Nanobody substitutions against trigger factor

The nanobody covers a patch of β-strands and adjoining loops on trigger factor from Pseudomonadota. Part of this surface is hydrophobic, made of phenylalanine, leucine, isoleucine and proline, and part is polar, with arginine, lysine and tyrosine side chains.

Target sequence: MNAQHPVPPARKLADFEGHWSLTRDIVHENGPPAFFEGEAHWTPQGDNLAYLEAGLLTVKGLAPIQGERRYLWGPDLTVYFEDGRVFHHVPARGGPVSHWCDPDQYDGRYDFTHWPSFEVEWQVSGPRKAYRMTSTYRRV

Starting nanobody (VHH): QVQLQESGGGLVQPGGSLRLSCAASGDVASINVMGWYRQSPGKQRELVATINKDGITNHVYSVKGRFTISRENAKNAWYLQMNSLKPEDTGVYYCHAIDRRVEESWGQGTQVTVSS

This is the structural model for those sequences.
Amino acid sequence: MNAQHPVPPARKLADFEGHWSLTRDIVHENGPPAFFEGEAHWTPQGDNLAYLEAGLLTVKGLAPIQGERRYLWGPDLTVYFEDGRVFHHVPARGGPVSHWCDPDQYDGRYDFTHWPSFEVEWQVSGPRKAYRMTSTYRRV
Amino acid sequence: QVQLQESGGGLVQPGGSLRLSCAASGDVASINVMGWYRQSPGKQRELVATINKDGITNHVYSVKGRFTISRENAKNAWYLQMNSLKPEDTGVYYCHAIDRRVEESWGQGTQVTVSS
Repeated sequence: MNAQHPVPPARKLADFEGHWSLTRDIVHENGPPAFFEGEAHWTPQGDNLAYLEAGLLTVKGLAPIQGERRYLWGPDLTVYFEDGRVFHHVPARGGPVSHWCDPDQYDGRYDFTHWPSFEVEWQVSGPRKAYRMTSTYRRV
Repeated sequence: QVQLQESGGGLVQPGGSLRLSCAASGDVASINVMGWYRQSPGKQRELVATINKDGITNHVYSVKGRFTISRENAKNAWYLQMNSLKPEDTGVYYCHAIDRRVEESWGQGTQVTVSS
């Protein structure tokens, strides 16, 4: 590497548009691990992209459980819940994010260093939950 | 979000009975799977029983015929009736829920102690 670490490219909203495979490892502080496998889509909605993920959660002892999550991603990489509340702002070059969802703290990180594959990690901590999620996205 | 609160734990003699209750609040309409886990000292939490929103139940082998999970939709609650209790049933019992986003929620736990 040179004397200065190369500056990673800034991501733009359009970079996410399309169809992605998604895997998610979930590690609880005190509970069985879980694994989610599915797909994620960013599709145009006005100036935004509508995010949908859908797939199956596997937890030891349970039949697979279907689930989905929906968000809206704006041109400035602000991510919104379906009701319009801000979830977080994605750093264009990757890096840390956070969200307070009383009583739980969500501390996340985006890693774009292997683009077009990328990872998102969330550490969730609160009075009754403590887990880490590592989500890996790959273009389909 | 979903918040869960257990009650009904305690000390009981072998062969006795207890009924655990879990009350759910918050986004309760989103709950797909309801259940109970338990944790013995030095072990990880293990599944005990589940009930889904269609009323289909599952009980682990070690509690079949002795424990029964049930729910009361009007109160957003589910229950674990524990009969014929054994010392090996001793532990902290946690209610558990999985919603449509596959988010897991846990209660704080209630102690069950089965001792002569």

Numbering is sequential along each chain, without an antibody scheme. At the start, the binder's CDR3 runs along target residues Ile65 to Tyr71, while its framework meets the target loops around Pro32, Leu62 and Arg128. All structures and binding changes here are computed predictions, not measurements. Each variant is built on the template, the best design so far, and compared with it.

1. Ile98→Asn + Arg101→Gln comes out far behind in the prediction. In the template, binder Ile98 rests against target Ile65, and binder Arg101 hydrogen bonds to target Tyr71 and, through its backbone, to target Arg69. The variant cannot be placed reliably on the target, so its contacts are unknown. Losing hydrophobic packing or the long arginine side chain could each be responsible.

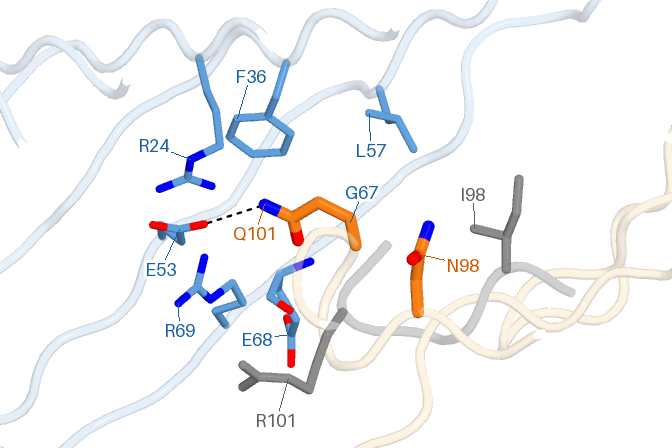
Ile98→Asn + Arg101→Gln, with old side chains in gray, new ones in orange and target residues, including Phe36, Leu57 and Arg69, in blue. Here and below, any dashes link polar atoms that lie close in one sampled model; the description keeps to bonds found in a majority of the models.

2. Glu104→Gln has a positive predicted effect and becomes the template. Glutamine keeps the hydrogen bond and packing that glutamate makes with target His28, and neighbouring binder Glu103 gains a salt bridge to target Lys129. The contact with the histidine apparently needs no negative charge, and a neutral side chain may be easier to bury there.

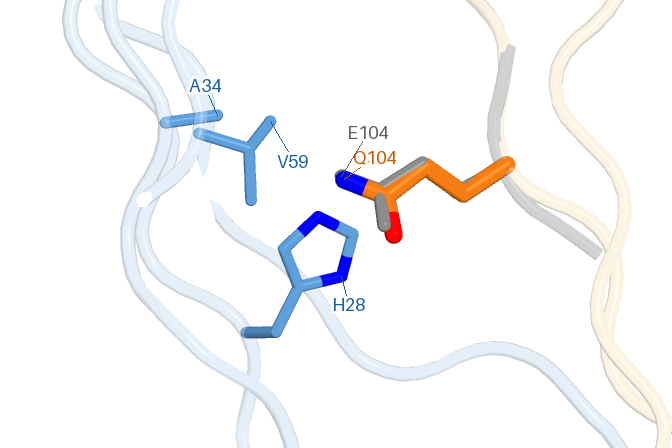
Glu104→Gln with target His28, Ala34 and Val59.

3. Ala29→Ser comes out level in the prediction and is not kept. This CDR1 position makes no lasting contact with the target as either residue.

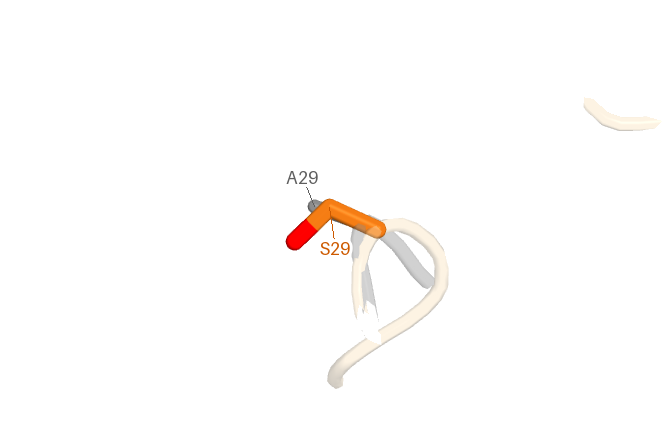
Ala29→Ser, with no target residue near enough to draw.

4. For Arg100→Leu + Glu103→Met, the predicted effect is negative. Leucine preserves the main-chain hydrogen bond to target Glu68. Methionine gives up the glutamate's salt bridge to target Lys129 and hydrogen bond to Tyr131, and only grazes target Arg69 and Tyr131. That polar loss is the likelier cause, though the substitutions are not tested separately.

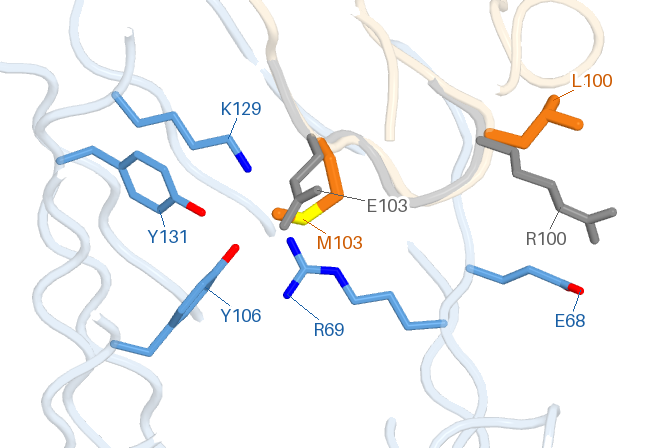
Arg100→Leu + Glu103→Met with target Glu68, Arg69, Lys129 and Tyr131.

5. Asn58→Ser leaves the prediction about unchanged, and the template stays. A faint contact between this CDR2 residue and target Gly61 disappears. So does the salt bridge from binder Glu103 to target Lys129, which suggests that this bridge alone is not decisive.

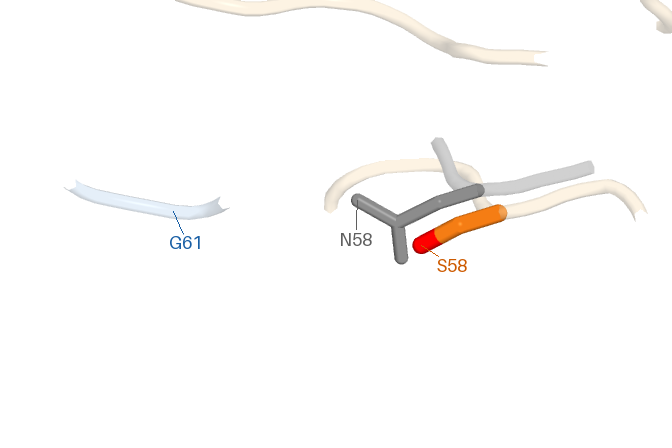
Asn58→Ser beside target Gly61.

6. Val102→Leu + Gln104→Phe comes out ahead in the prediction, and both substitutions are carried forward. Leucine keeps valine's contacts with target Phe36, Leu57 and Gly67 and also reaches Ile65. Phenylalanine loses the hydrogen bond to target His28 but lies against that histidine, Ala34 and Leu57. Fuller coverage of the hydrophobic patch plausibly explains the gain, which comes despite binder Glu103 losing its bridge to target Lys129.

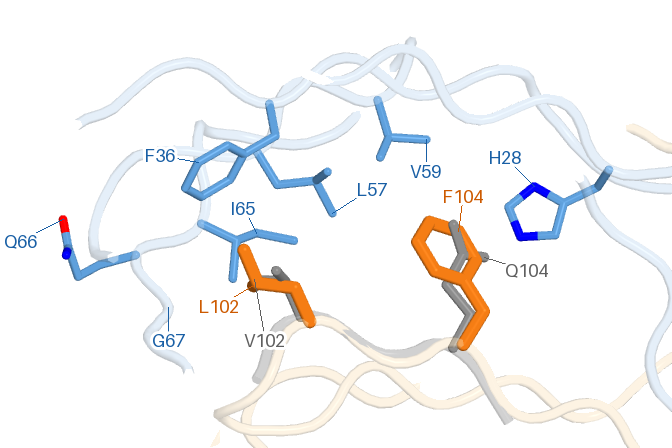
Val102→Leu + Gln104→Phe with target His28, Phe36, Leu57 and Ile65.

7. The predicted effect of Thr57→Ile is neutral, so threonine stays. Neither side chain engages the target steadily from this CDR2 position. Binder Phe104 picks up a contact with target Pro32, without evident benefit.

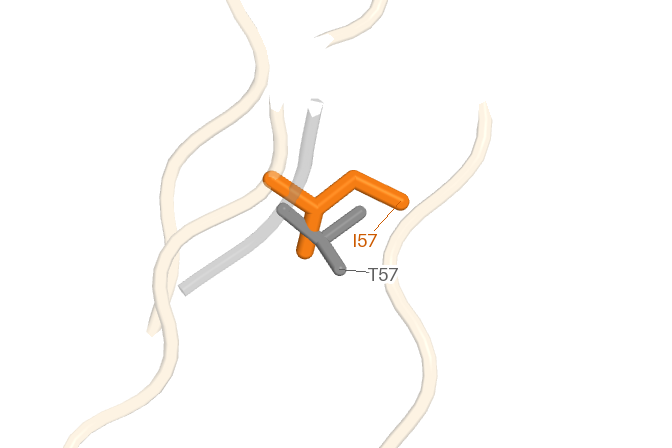
Thr57→Ile, with no target residue within drawing range.

8. With Asn32→Leu + Met34→Lys, both in CDR1, the predicted effect is positive, and the pair enters the template. Binder residue 32 only brushes target Ile65 and Gln66 before and after, and residue 34 has no stable target contact in either form. Binder Phe104 trades target Ala34 and Leu57 for Pro32. These contacts do not explain the gain or show which substitution provides it.

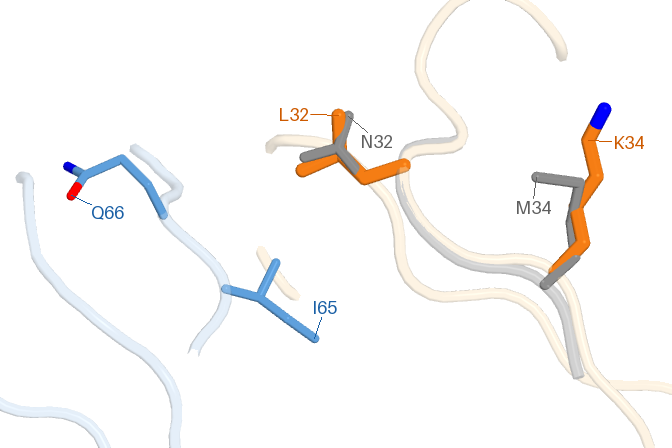
Asn32→Leu + Met34→Lys with target Ile65 and Gln66.

9. Thr50→Glu + Glu103→Asn falls behind in the prediction. Binder position 50, in CDR2, still leans on target Leu62. In the current template, binder Glu103 forms salt bridges with target Arg69 and Lys129 and a hydrogen bond with Tyr131, whereas asparagine only hydrogen bonds to Arg69. Removing the charge from this basic patch probably hurts, as may placing one beside a leucine. A new hydrogen bond from binder Gln39 to target Asn30 does not compensate.

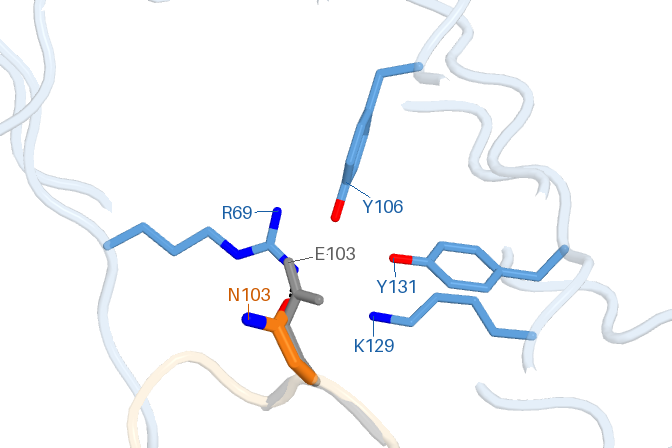
Glu103→Asn with target Arg69, Tyr106, Lys129 and Tyr131.

10. Leu32→Met + Phe104→Arg has a strongly negative predicted effect. Methionine stays at the margin, near target Gln66. Binder Phe104 sits against target His28, Pro32 and Val59, but arginine finds no steady partner. The binder shifts, and its Asn58 loses a hydrogen bond to the backbone of target Gly61. A positive charge seems poorly suited to the largely nonpolar site the ring occupies.

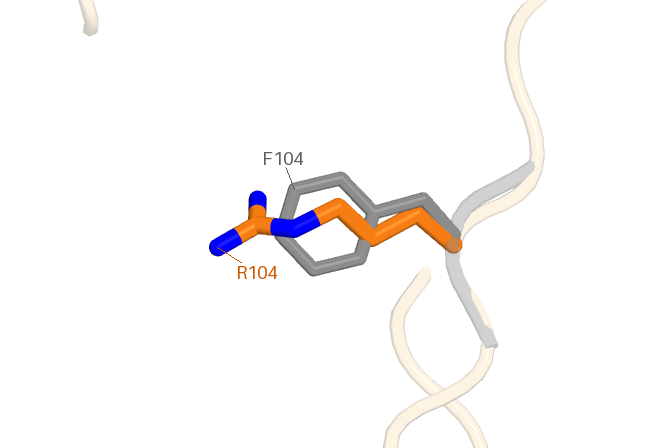
Phe104→Arg, with the old binder laid onto the new pose and no target residue close enough to draw.

11. Leu32→Arg comes out about even in the prediction and is not adopted. Arginine hydrogen bonds to target Gln66, including its backbone, where leucine hardly makes contact. At the edge of an interface, such bonds may do little more than replace bonds to water.

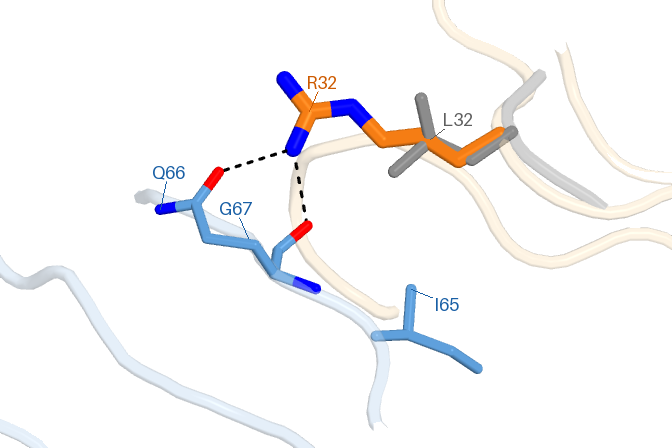
Leu32→Arg with target Ile65, Gln66 and Gly67.

12. The prediction puts Arg100→His + Leu102→Phe far behind. Phenylalanine meets the same target residues as leucine, but the surrounding CDR3 loosens. Binder residue 100 loses its main-chain hydrogen bond to target Glu68, binder Arg101 loses its backbone bond to target Arg69, and binder Ile98 leaves target Ile65. The bulky ring may push the loop off the strand, although histidine could also contribute.

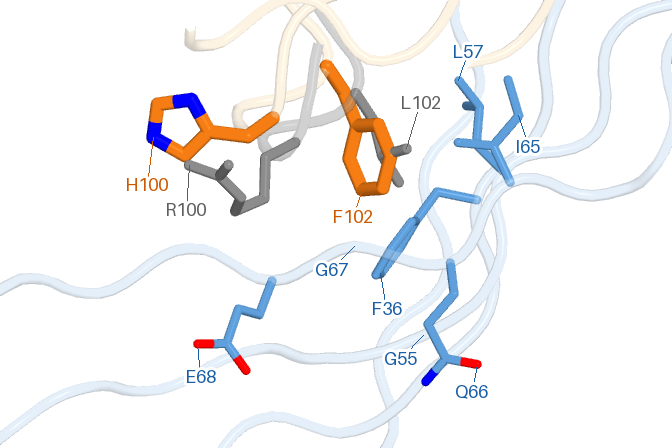
Arg100→His + Leu102→Phe with target Phe36, Leu57, Ile65 and Glu68.

13. Asn58→Gln is neutral in the prediction, leaving the template as it is. The longer amide makes the same hydrogen bond to the backbone of target Gly61.

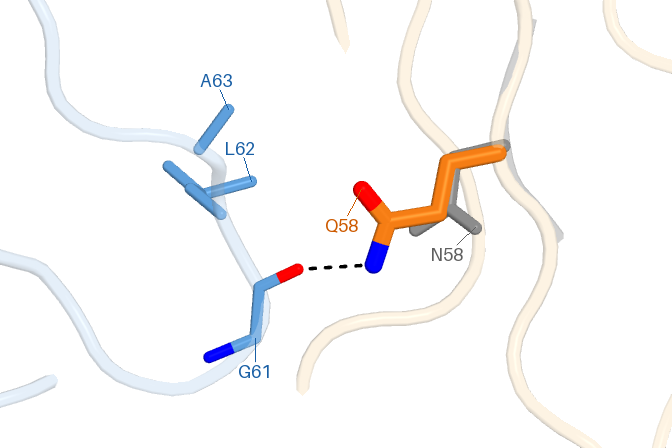
Asn58→Gln with target Gly61, Leu62 and Ala63.

14. For Leu32→Tyr + Leu102→Phe, the predicted effect is large and negative. Tyrosine only skims target Gln66 and Gly67. Phenylalanine loses target Ile65 and presses on Glu68 and Arg69 instead, while binder Phe104 comes away from target Pro32. Both variants carrying Phe102 fare badly, which suggests a size or shape limit there, though neither isolates the substitution.

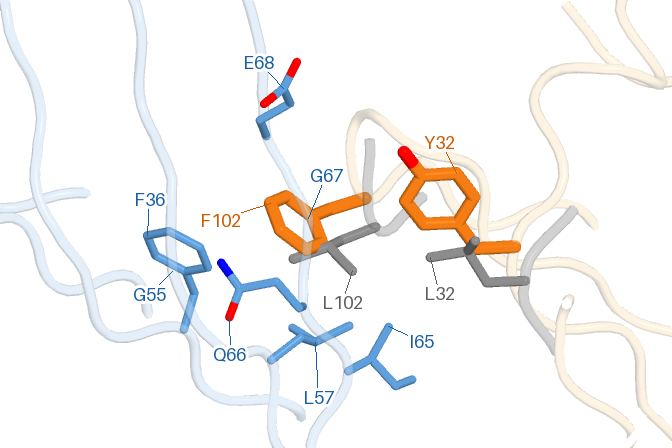
Leu32→Tyr + Leu102→Phe with target Phe36, Leu57, Ile65 and Gln66.

15. Ile98→Asp + Arg100→Asn ends up far behind in the prediction. The template uses these positions to cover target Ile65 and pair with the backbone of target Glu68, and the variant yields no trustworthy pose for comparison. As in variant 1, a polar residue replaces binder Ile98, hinting that this position needs a hydrophobic side chain.

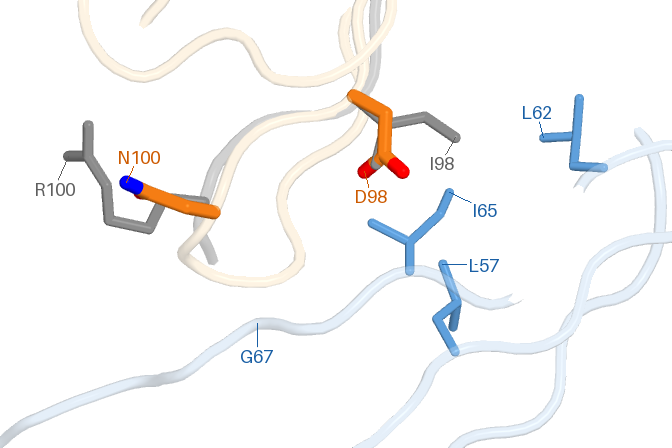
Ile98→Asp + Arg100→Asn, laid onto the earlier design's pose, with target Leu57, Leu62, Ile65 and Gly67.

16. Leu32→Phe has a negative predicted effect. Like leucine, the ring makes only glancing contact with target Ile65 and Gln66, and binder Arg100 even gains a salt bridge to target Glu68. The contacts do not account for the decline.

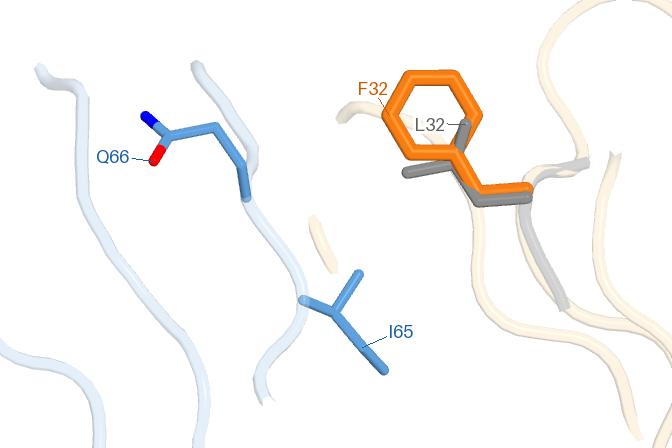
Leu32→Phe with target Ile65 and Gln66.

17. Asn58→Leu + Phe104→Leu comes out behind in the prediction. Binder Leu58 lacks the amide that hydrogen bonds to the backbone of target Gly61. Binder Leu104 keeps target His28 but no longer reaches Pro32 or Val59. Either loss could matter, but the earlier tolerance of serine at 58 points toward the missing ring.

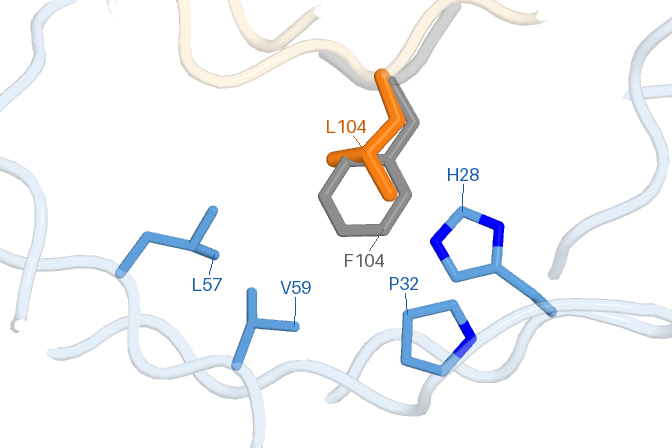
Phe104→Leu with target His28, Pro32, Leu57 and Val59.

The best design overall is variant 8, which differs from the start by Asn32→Leu + Met34→Lys + Val102→Leu + Glu104→Phe. It comes out far ahead of the starting nanobody in the prediction, and its interface is modelled with confidence.

Final sequence: QVQLQESGGGLVQPGGSLRLSCAASGDVASILVKGWYRQSPGKQRELVATINKDGITNHVYSVKGRFTISRENAKNAWYLQMNSLKPEDTGVYYCHAIDRRLEFSWGQGTQVTVSS

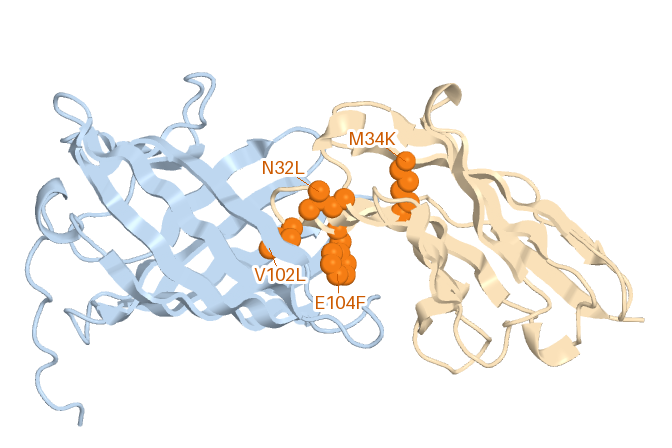
The whole final complex, with the target in pale blue, the binder in pale orange and side chains that differ from the start as orange spheres.

Against this target, the predictions favor a CDR3 that combines backbone pairing, hydrophobic packing and a well-placed acid. The backbones of binder Arg100 and Arg101 hydrogen bond to target Glu68 and Arg69. Aliphatic side chains at binder 98 and 102, isoleucine and leucine, together cover target Ile65, Phe36 and Leu57, and an aromatic ring at binder 104 spans target His28, Pro32 and Val59. Glutamate at binder 103 complements target Arg69, Lys129 and Tyr131. Around this core, the framework and CDR2 hold the target's loops.

In CDR1, the predictions favor Leu32 with Lys34, for reasons the contacts leave open, and arginine serves about as well at 32. The single substitutions tried at binder 29, 57 and 58 make little difference. The choices to avoid, mostly inferred from paired substitutions, are a polar residue at binder 98, phenylalanine at 102, an uncharged residue at 103, a charged one at 104 and an aromatic one at 32.